Biochemist: The target is DNA gyrase subunit A from Nocardioides, possibly just one domain of it: MKNRNPEVGPEEDLQDALRQVHIYAAIAAAASDAHAILDVMLSAADPEAANRALVDRYAFTEVQAWAVMDLQFRRLTAMDRAKIEQRRHELGERVKDLERQLGRA

The starting antibody Fv, with each chain numbered sequentially, is: VH: EVQLVESGPGLVKPSETLSLTCTVSRFSNDLYYWTWIRQPPGKGLEWIGGIYNDGYTSYSSWAKSRVTISVDTSKNQFSLKLSSVTAADTAVYYCARLDFGLSSDGLFIGLWGQGTLVTVSS VL: DIQMTQSPSSLSASVGDRVTITCQSIKSSSIKFSGWYQQKPGKAPKLLIYEVSKLQSGVPSRFSGSGSGTDFTLTISSLQPEDFATYYCAGFSYSSREFTFGQGTKVEIK

Here is the predicted structure of the unmutated complex.
């Protein structure tokens, strides 16, 4: 009974990929608008306030805003911004592949 | 699919360092928190600490003085070192992946390793 | 450390009973609910419910989750023999990146 159902494994993989696409959409947006993100952070009294300001200003979910706040400055170099965008693209393609495998696209 | 496998010595002498590695079958570049959890025999689950892919760590209050968690994304691995062990550190050790929710929910454990028993005995 | 408190710590029930387990975050309102986990003896825990009320794939519909704020509930509408296990809730704080389990609820056969 503990063996994977063929549809259960790909379905869980799809849900994981969708969550990662959700996170990377915000991280990519933030990396391309880093000065504005930093202004929000510097104006906030504490991390909870910064989270709420990002949610309000960018229409992020709370999860997305926390992921943006966790982005290390080293990820903002041109090379690392390109890697973020590349990973976002790869995750999008993985979603399409998984949907195809599940007979949905 | 992603799988997590714990490896390391099952027996550790008192006062020595417990060292475990968790190997992730694929994708170490995504944004997850990777965590270690233990369960002493007959007791509940105890979170030890975790590490974000970029190396940021967080530990339970008891773990801060004795635990180091590290990640090597190029090898799809993260590790646990627990120093100065005693019999109280005998437990099944699990590695796990904390997944993000789509809303304001907290992270949840989407993947568990099978666990490995580590016994602290002279 | 963040804290999650489960109630009861153990219970005895018969097949077919409705079982309710509660979980409360009592030390910080910033703790977000992680989910409900089931563990059978000798096995790794497994995710049962995430995002308060969403069932993980393969989890029977007799399991349900509800709650908001600091109070969360796991319900088994009609207990089955395979449901005798220990159940854990968990919480996570994004700001401190701390995770914790409740102390567990052991569901035993009567």
């Amino acid at each position: 009974m503990k063996n994977r159902n063929p549809e259960v494994g790909p379905e869980e993989d799809l849900q994981d990929a969708l969550r990662q696409v959700h996170i990377y959409a915000a991280i990519a947006a933030a990396a391309s608008d880093a000065h504005a993100i930093l202004d929000v952070m510097l104006s906030a009294a504490d991390p909870e306030a910064a989270n709420r300001a990002l949610v309000d200003r960018y229409a992020f979910t709370e999860v997305q805003a926390w992921a943006v706040m966790d982005l290390q400055f080293r990820r903002l170099t041109a090379m690392d911004r390109a890697k973020i965008e590349q990973r976002r693209h790869e995750l999008g393609e993985r979603v399409k592949d998984l949907e195809r495998q599940l007979g949905r696209a | 699919e992603v799988q997590l496998v714990e490896s390391g010595p099952g027996l550790v002498k008192p006062s020595e360092t417990l060292s475990l590695t968790c190997t992730v079958s694929r994708f170490s570049n995504d944004l997850y928190y990777w965590t270690w959890i233990r369960q002493p025999p007959g007791k509940g689950l105890e979170w030890i600490g975790g590490i974000y892919n970029d190396g940021y760590t967080s530990y339970s209050s008891w773990a801060k003085s004795r635990v180091t968690i590290s990640v090597d994304t190029s090898k799809n691995q993260f590790s646990l070192k627990l120093s100065s062990v005693t019999a109280a550190d005998t437990a099944v050790y699990y590695c796990a992946r904390l997944d993000f929710g789509l809303s304001s929910d907290g992270l949840f454990i989407g993947l568990w390793g099978q666990g490995t028993l580590v016994t602290v005995s002279s | 450390d963040i804290q999650m408190t489960q109630s009861p710590s153990s219970l005895s029930a018969s097949v077919g009973d409705r079982v309710t387990i509660t979980c409360q975050s009592i030390k910080s309102s910033s703790i977000k609910f992680s989910g409900w986990y089931q563990q059978k003896p000798g096995k790794a825990p497994k995710l049962l419910i995430y995002e308060v009320s969403k069932l993980q794939s393969g989890v029977p519909s007799r399991f349900s989750g509800s709650g908001s704020g600091t109070d969360f509930t796991l319900t088994i509408s009609s207990l089955q023999p395979e449901d005798f296990a220990t159940y854990y809730c968990a919480g996570f704080s994004y700001s401190s990146r701390e995770f914790t389990f409740g102390q567990g609820t052991k569901v035993e056969i009567k």

Structural biologist: All the structures and binding outcomes here are predicted from modeled complexes, not measured.

Biochemist: True or false: heavy-chain Y33W with F100I is predicted to favor binding.

Structural biologist: False; predicted binding is about the same, so the starting design remains the baseline. In CDR-H1, neither Tyr33 nor tryptophan makes a steady contact. In CDR-H3, isoleucine keeps Phe100's backbone hydrogen bond to target Arg19 and its packing against Ile23 and Val63, suggesting that this greasy patch accepts either shape.

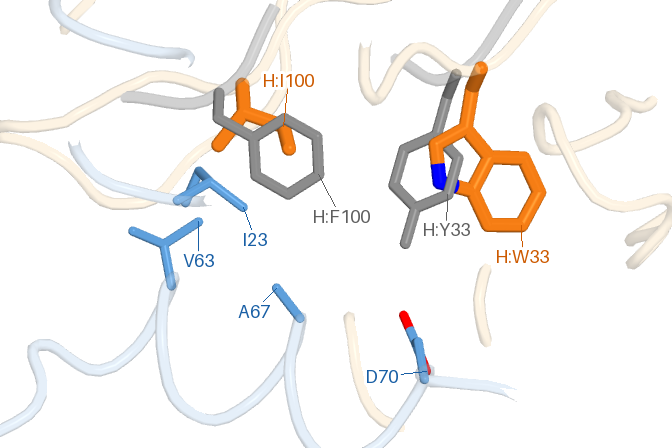
Heavy-chain F100I and Y33W with target Ile23, Val63, Ala67 and Asp70, showing old side chains in gray, new ones in orange and target residues in blue. Throughout, dashed lines are the polar contacts of just the one model drawn; only those that persist from model to model count as bonds in the text.

Biochemist: What do heavy-chain L31I and L102F do to binding?

Structural biologist: Predicted binding strengthens, and this becomes the baseline. Ile31 in CDR-H1 retains leucine's contacts with target Gln20 and Tyr24, adding Ile23 and Ile27. Phe102 in CDR-H3 still rests against target Arg19 and His22, but also reaches Leu18 and forms a backbone hydrogen bond to His22. Both extend hydrophobic contact, though this candidate cannot apportion the credit.

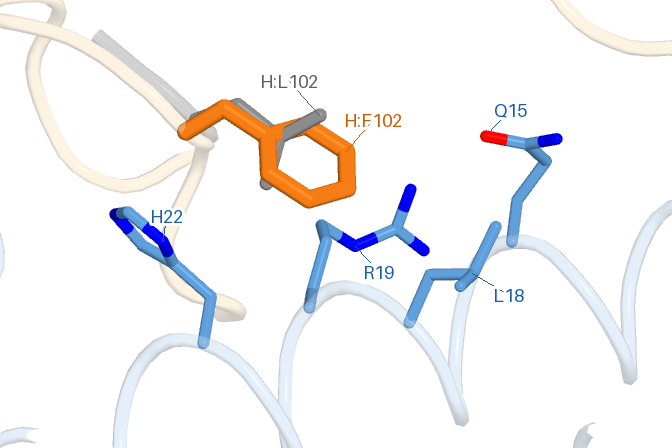
Heavy-chain L102F with target Gln15, Leu18, Arg19 and His22.

Biochemist: True or false: heavy-chain F102Y strengthens binding in the model.

Structural biologist: False; predicted binding weakens. Tyrosine covers the same target Leu18, Arg19 and His22, but the backbone hydrogen bond to His22 disappears. The added hydroxyl may nudge the ring out of position.

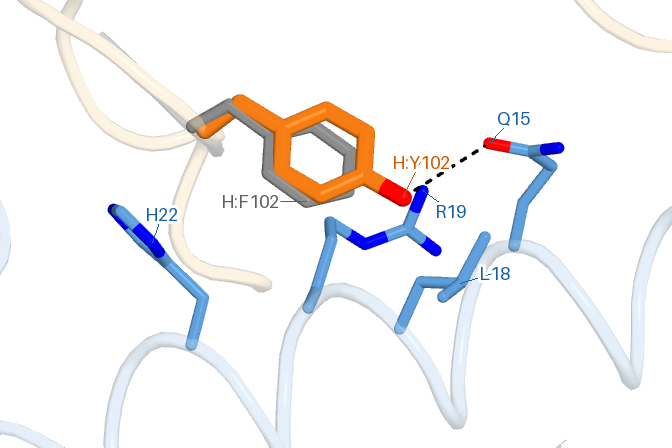
Heavy-chain F102Y with target Gln15, Leu18, Arg19 and His22.

Biochemist: Is the candidate with heavy-chain Y33E and G101H a stronger or weaker binder?

Structural biologist: Much weaker, by prediction, with no reliable placement on the target. In this baseline, Tyr33 hydrogen-bonds to target Asp70, which glutamate could repel. Gly101 in CDR-H3 grazes target Arg19, His22 and Val63, where histidine might not fit. Either explanation is conjecture.

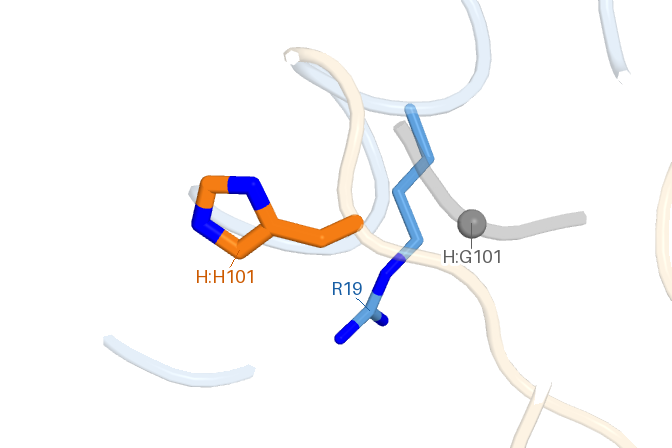
Heavy-chain G101H with target Arg19.

Biochemist: Would light-chain K32N bind less well than the baseline?

Structural biologist: Yes, it is predicted to. Lys32 in CDR-L1 forms a salt bridge with target Glu62, whereas the shorter, neutral asparagine hardly reaches it. Heavy-chain Phe102 also loses its bond to target His22. A long, positive side chain seems to suit this spot.

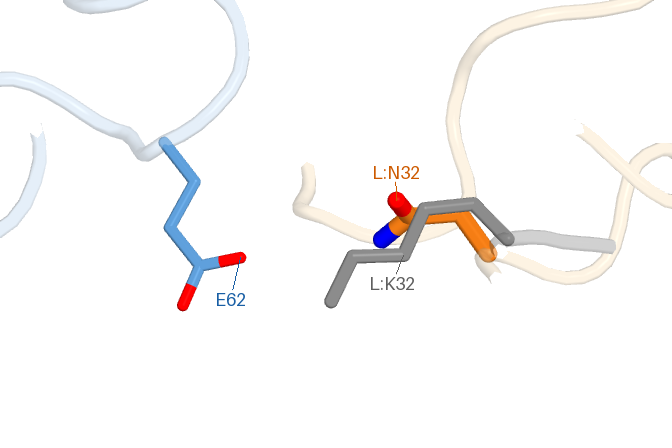
Light-chain K32N with target Glu62.

Biochemist: True or false: the heavy-chain reversion F102L would favor binding.

Structural biologist: False; it is predicted to disfavor binding greatly. Leucine still touches target Leu18, Arg19 and His22, but loses the backbone bond to His22. The binder shifts, and CDR-H1 gives up hydrogen bonds to target Gln20 and Tyr24. Phenylalanine therefore matters in this baseline, perhaps because its flat ring steadies the whole arrangement.

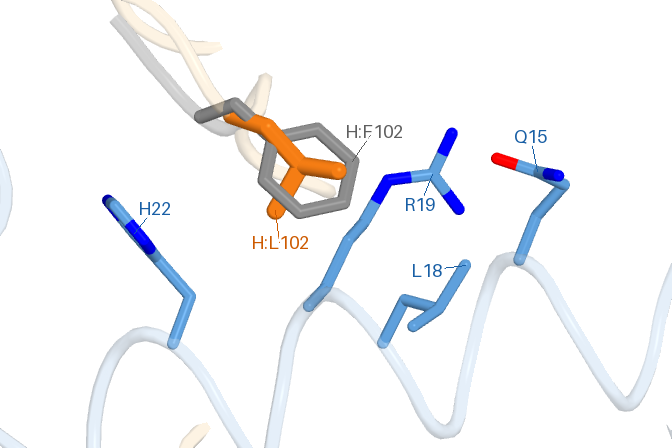
Heavy-chain F102L with target Gln15, Leu18, Arg19 and His22.

Biochemist: What follows from heavy-chain I31K and D54Q with light-chain S29N and S57H?

Structural biologist: Predicted binding becomes far weaker, and no trustworthy complex emerges. In the baseline, heavy-chain Ile31 lies against target Ile23, Tyr24 and Ile27, an unlikely home for a charge. Heavy-chain Asp54 in CDR-H2 contacts target Gln72, light-chain Ser57 in CDR-L2 meets target Glu12, and Ser29 has no steady partner. Lysine is a suspect, but nothing isolates it.

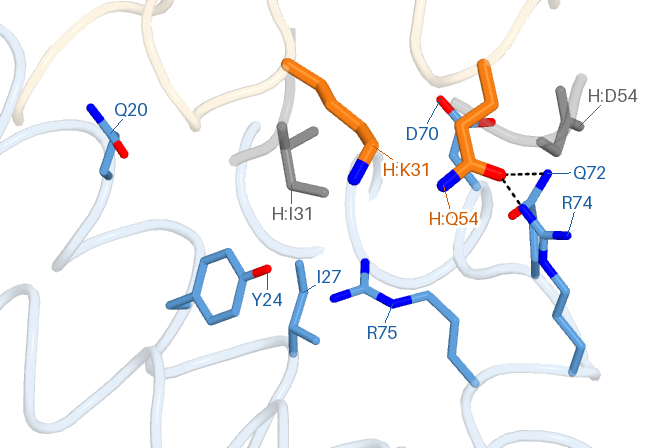
Heavy-chain I31K and D54Q with target Gln20, Tyr24, Ile27, Asp70 and Gln72.

Biochemist: True or false: heavy-chain S103Y improves binding.

Structural biologist: False; the model has it weakening. Ser103 in CDR-H3 only brushes target Val63, while tyrosine packs against Thr61 and makes a backbone-to-backbone hydrogen bond with Val63. These added contacts don't explain the decline.

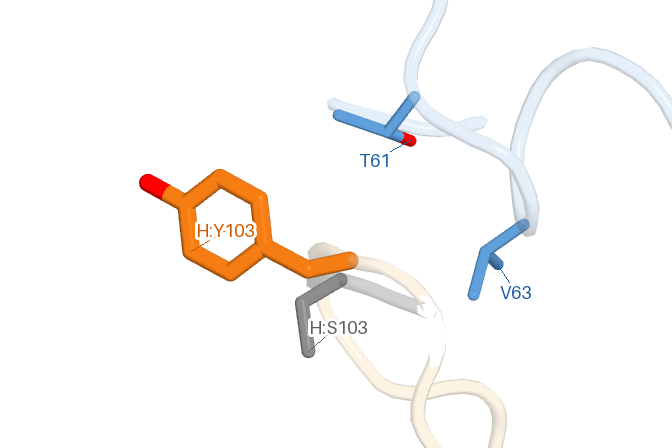
Heavy-chain S103Y with target Thr61 and Val63.

Biochemist: Do heavy-chain Y32V, Y33F and D54Y with light-chain Y94E make a stronger or weaker binder?

Structural biologist: A weaker one is predicted. On the heavy chain, Val32 loses tyrosine's hydrogen bond to target Asp16 and most of its packing, Phe33 lacks the hydroxyl that bonded to target Asp70, and Tyr54 keeps the contacts with target Gln72. Light-chain Glu94 in CDR-L3 still meets target Trp66 and adds a hydrogen bond. The CDR-H1 losses may outweigh that gain.

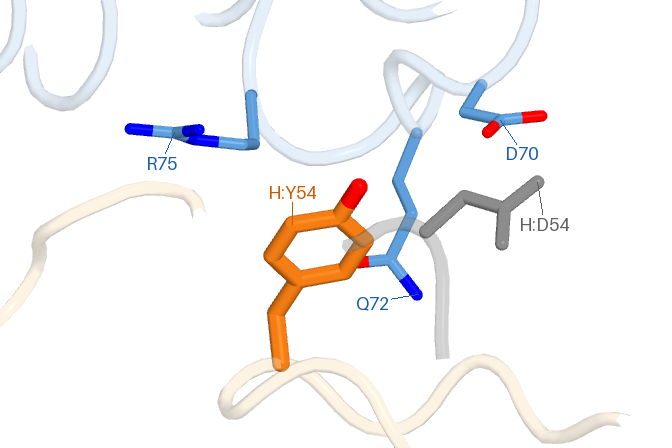
Heavy-chain D54Y with target Asp70, Gln72 and Arg75, with the old binder laid onto the new pose.

Biochemist: Would heavy-chain F108Q with light-chain R97N bind less well?

Structural biologist: Yes, far less well in the prediction. Heavy-chain Phe108 in CDR-H3 lies against target Arg19, a favorable partner for an aromatic ring, and glutamine abandons that contact. Light-chain Arg97 in CDR-L3 forms a salt bridge with target Asp70 that asparagine cannot replace. The bridge from heavy-chain Asp99 to Arg19 goes too, so the causes are entangled.

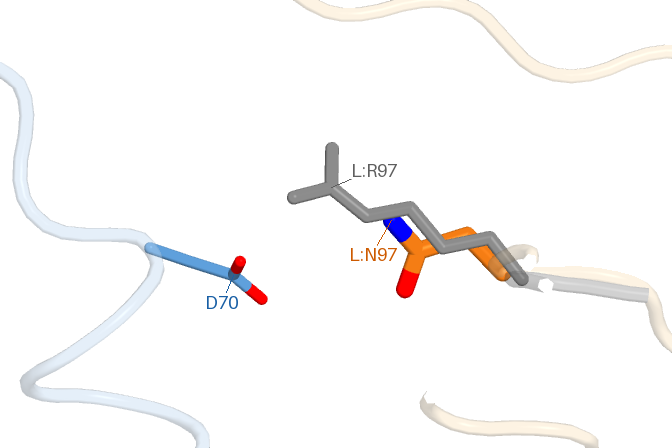
Light-chain R97N with target Asp70.

Biochemist: True or false: heavy-chain Y32S with G101V would favor binding.

Structural biologist: False; predicted binding falls sharply, leaving no dependable pose. Serine is probably too small to reproduce Tyr32's hydrogen bond to target Asp16 and its packing on Asp16 and Gln20. Valine may crowd Gly101's place beside target Arg19 or restrict the loop's backbone.

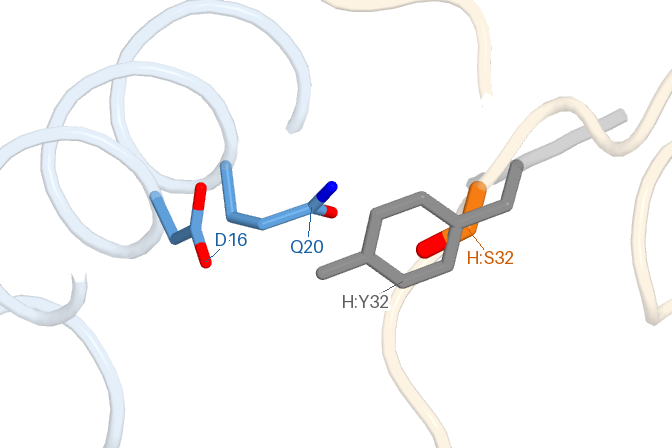
Heavy-chain Y32S with target Asp16 and Gln20.

Biochemist: What consequence do heavy-chain Y33L and D99Q have?

Structural biologist: Computed binding becomes much weaker. Leucine loses Tyr33's hydrogen bond to target Asp70. Asp99 in CDR-H3 has a mixed setting, bridging to target Arg19 while sitting near the like-charged Asp16, and glutamine scarcely contacts either. Which mutation costs more is unresolved.

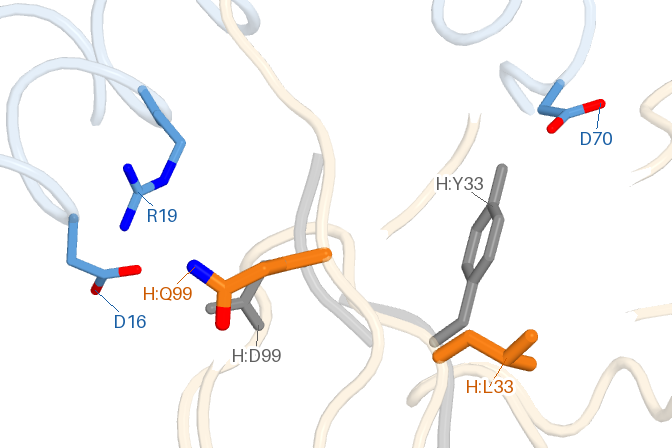
Heavy-chain D99Q and Y33L with target Asp16, Arg19 and Asp70.

Biochemist: True or false: light-chain S30K with Y94G strengthens binding.

Structural biologist: False; it is predicted to get far weaker. Lys30 in CDR-L1 packs against target Glu48, which serine only skims, but forms no salt bridge. Glycine removes the Tyr94 ring that rests on target Trp66, plausibly the greater change. Heavy-chain Asp99 also loses its bridge to target Arg19.

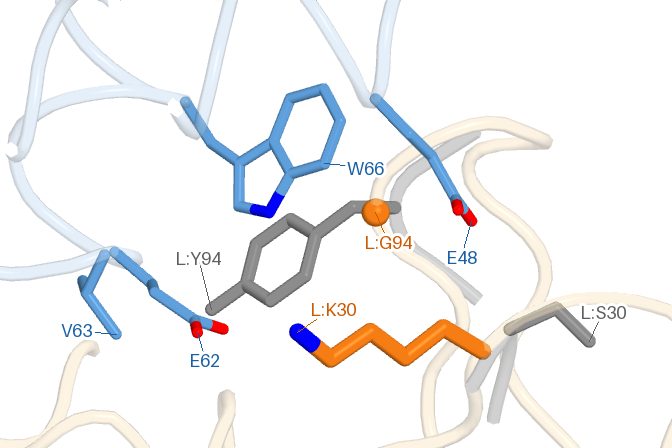
Light-chain S30K and Y94G with target Glu48, Glu62, Val63 and Trp66.

Biochemist: Is heavy-chain F100Y a stronger or weaker binder than the baseline?

Structural biologist: Stronger, by prediction, and it becomes the baseline. Tyrosine keeps phenylalanine's backbone bond to target Arg19 and its packing on Ile23, Val63 and Ala67. Nearby, heavy-chain Phe102 and Ser103 gain backbone hydrogen bonds to target Thr61 and Glu62, respectively, although Ile31 loses its bond to target Gln20. The hydroxyl has no evident target partner, so it may help indirectly by reseating CDR-H3.

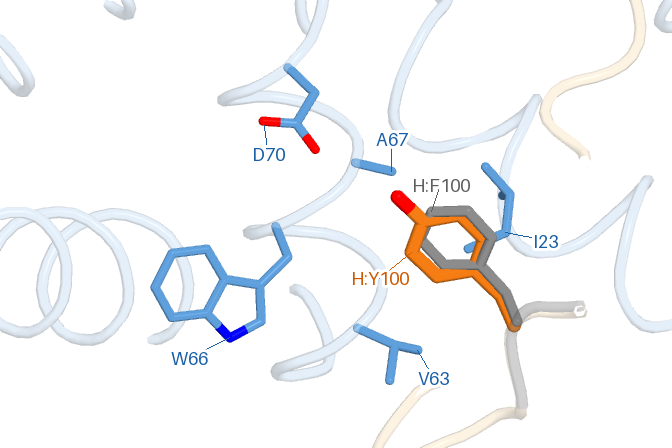
Heavy-chain F100Y with target Ile23, Val63, Trp66, Ala67 and Asp70.

Biochemist: Would light-chain Y94V with R97E bind less well?

Structural biologist: Yes, the predicted loss is large. Valine still touches target Trp66, but Glu97 replaces the salt bridge to target Asp70 with two neighboring negative charges. The newly gained CDR-H3 backbone bonds vanish as well. Repulsion is a likely contributor, though the smaller residue at 94 may share the blame.

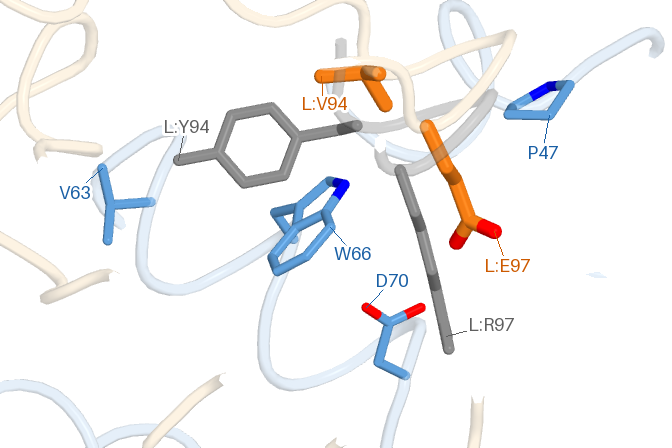
Light-chain Y94V and R97E with target Val63, Trp66 and Asp70.

Biochemist: True or false: heavy-chain D30P and Y32F with light-chain K54G and Y94P would favor binding.

Structural biologist: False; they are predicted to disfavor it heavily, and the binder's position is uncertain. Heavy-chain Phe32 lacks the hydroxyl for target Asp16, and light-chain Pro94 removes the aromatic ring from target Trp66. Heavy-chain Asp30 only grazes target Tyr24 in this baseline, and light-chain Lys54 has no steady contact, but proline and glycine could disturb their loops.

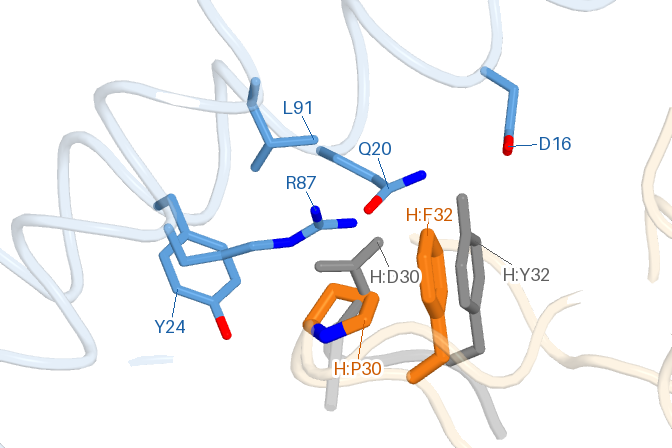
Heavy-chain D30P and Y32F with target Asp16, Gln20, Tyr24 and Arg87.

Biochemist: What happens with heavy-chain Y52F, D54N, D99N and D105S?

Structural biologist: Predicted binding becomes stronger, giving a new baseline. In CDR-H2, Phe52 brushes target Asp70 where tyrosine had no steady contact, and Asn54 eases away from target Gln72. Asn99 gives up both the bridge to target Arg19 and the repulsion from Asp16, so that bridge is dispensable here. Ser105 in CDR-H3 packs against target Glu62 and Trp66, whereas aspartate only skimmed Val63. Light-chain Ser57 and Tyr94 gain hydrogen bonds to target Glu12 and Asp70, respectively. Shedding negative charge near an acidic surface may help, but no mutation earns individual credit.

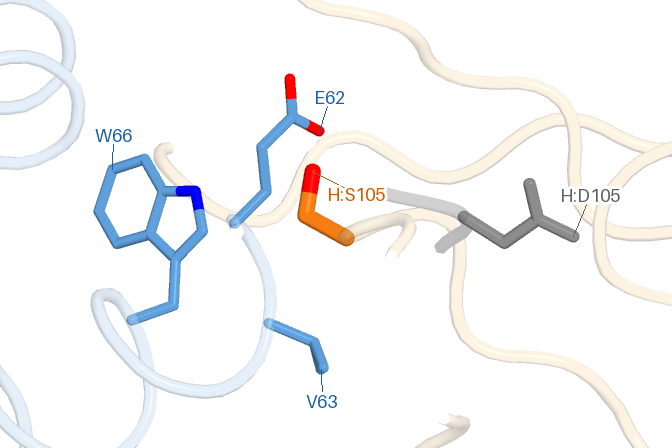
Heavy-chain D105S with target Glu62, Val63 and Trp66.

Biochemist: True or false: light-chain S30E strengthens binding.

Structural biologist: False; predicted binding is essentially unchanged, and the baseline stays. Serine hardly contacts target Glu48, and glutamate brings a like charge near it without apparent cost, perhaps because it can turn toward solvent.

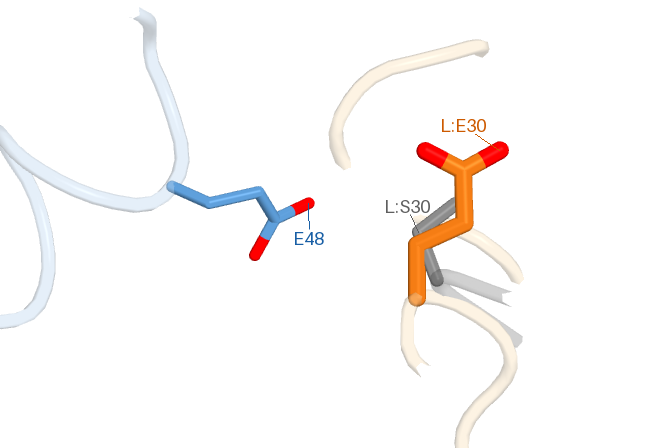
Light-chain S30E with target Glu48.

Biochemist: Which design comes out best overall?

Structural biologist: The one carrying heavy-chain L31I, Y52F, D54N, D99N, F100Y, L102F and D105S, with the light chain unchanged. It has a confidently modeled interface and is predicted to bind far better than the start: VH: EVQLVESGPGLVKPSETLSLTCTVSRFSNDIYYWTWIRQPPGKGLEWIGGIFNNGYTSYSSWAKSRVTISVDTSKNQFSLKLSSVTAADTAVYYCARLNYGFSSSGLFIGLWGQGTLVTVSS VL: DIQMTQSPSSLSASVGDRVTITCQSIKSSSIKFSGWYQQKPGKAPKLLIYEVSKLQSGVPSRFSGSGSGTDFTLTISSLQPEDFATYYCAGFSYSSREFTFGQGTKVEIK

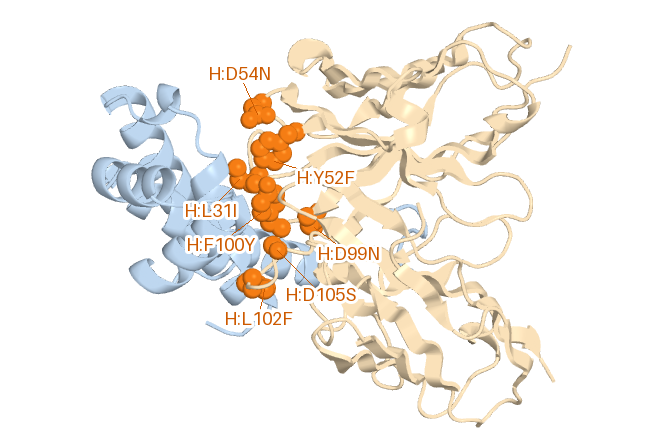
The whole final complex, with the target in pale blue, the binder in pale orange and side chains that differ from the start as orange spheres.

Biochemist: What does this target want from a binder?

Structural biologist: The predictions favor hydrophobic and aromatic side chains against its helices. On the heavy chain, the best-supported choices are phenylalanine at 102, over target Leu18, Arg19 and His22, and tyrosine at 100, over target Ile23 and Val63. Evidence from combined mutations also favors Ile31 against target Ile23 and Ile27, Tyr32 bonding to target Asp16, Phe108 against target Arg19, and small residues at 101 and 105. Serine does better than tyrosine at 103.

On the light chain, they favor positive partners for the target's acids, Lys32 for Glu62 and probably Arg97 for Asp70, along with Tyr94 against target Trp66. They argue against negative charge facing target Asp70, and less firmly against charge at heavy-chain 31 or stripping the interface's aromatic rings. Extra contacts alone do not ensure better predicted binding, and even one hydroxyl can help at heavy-chain 100 yet hurt at 102.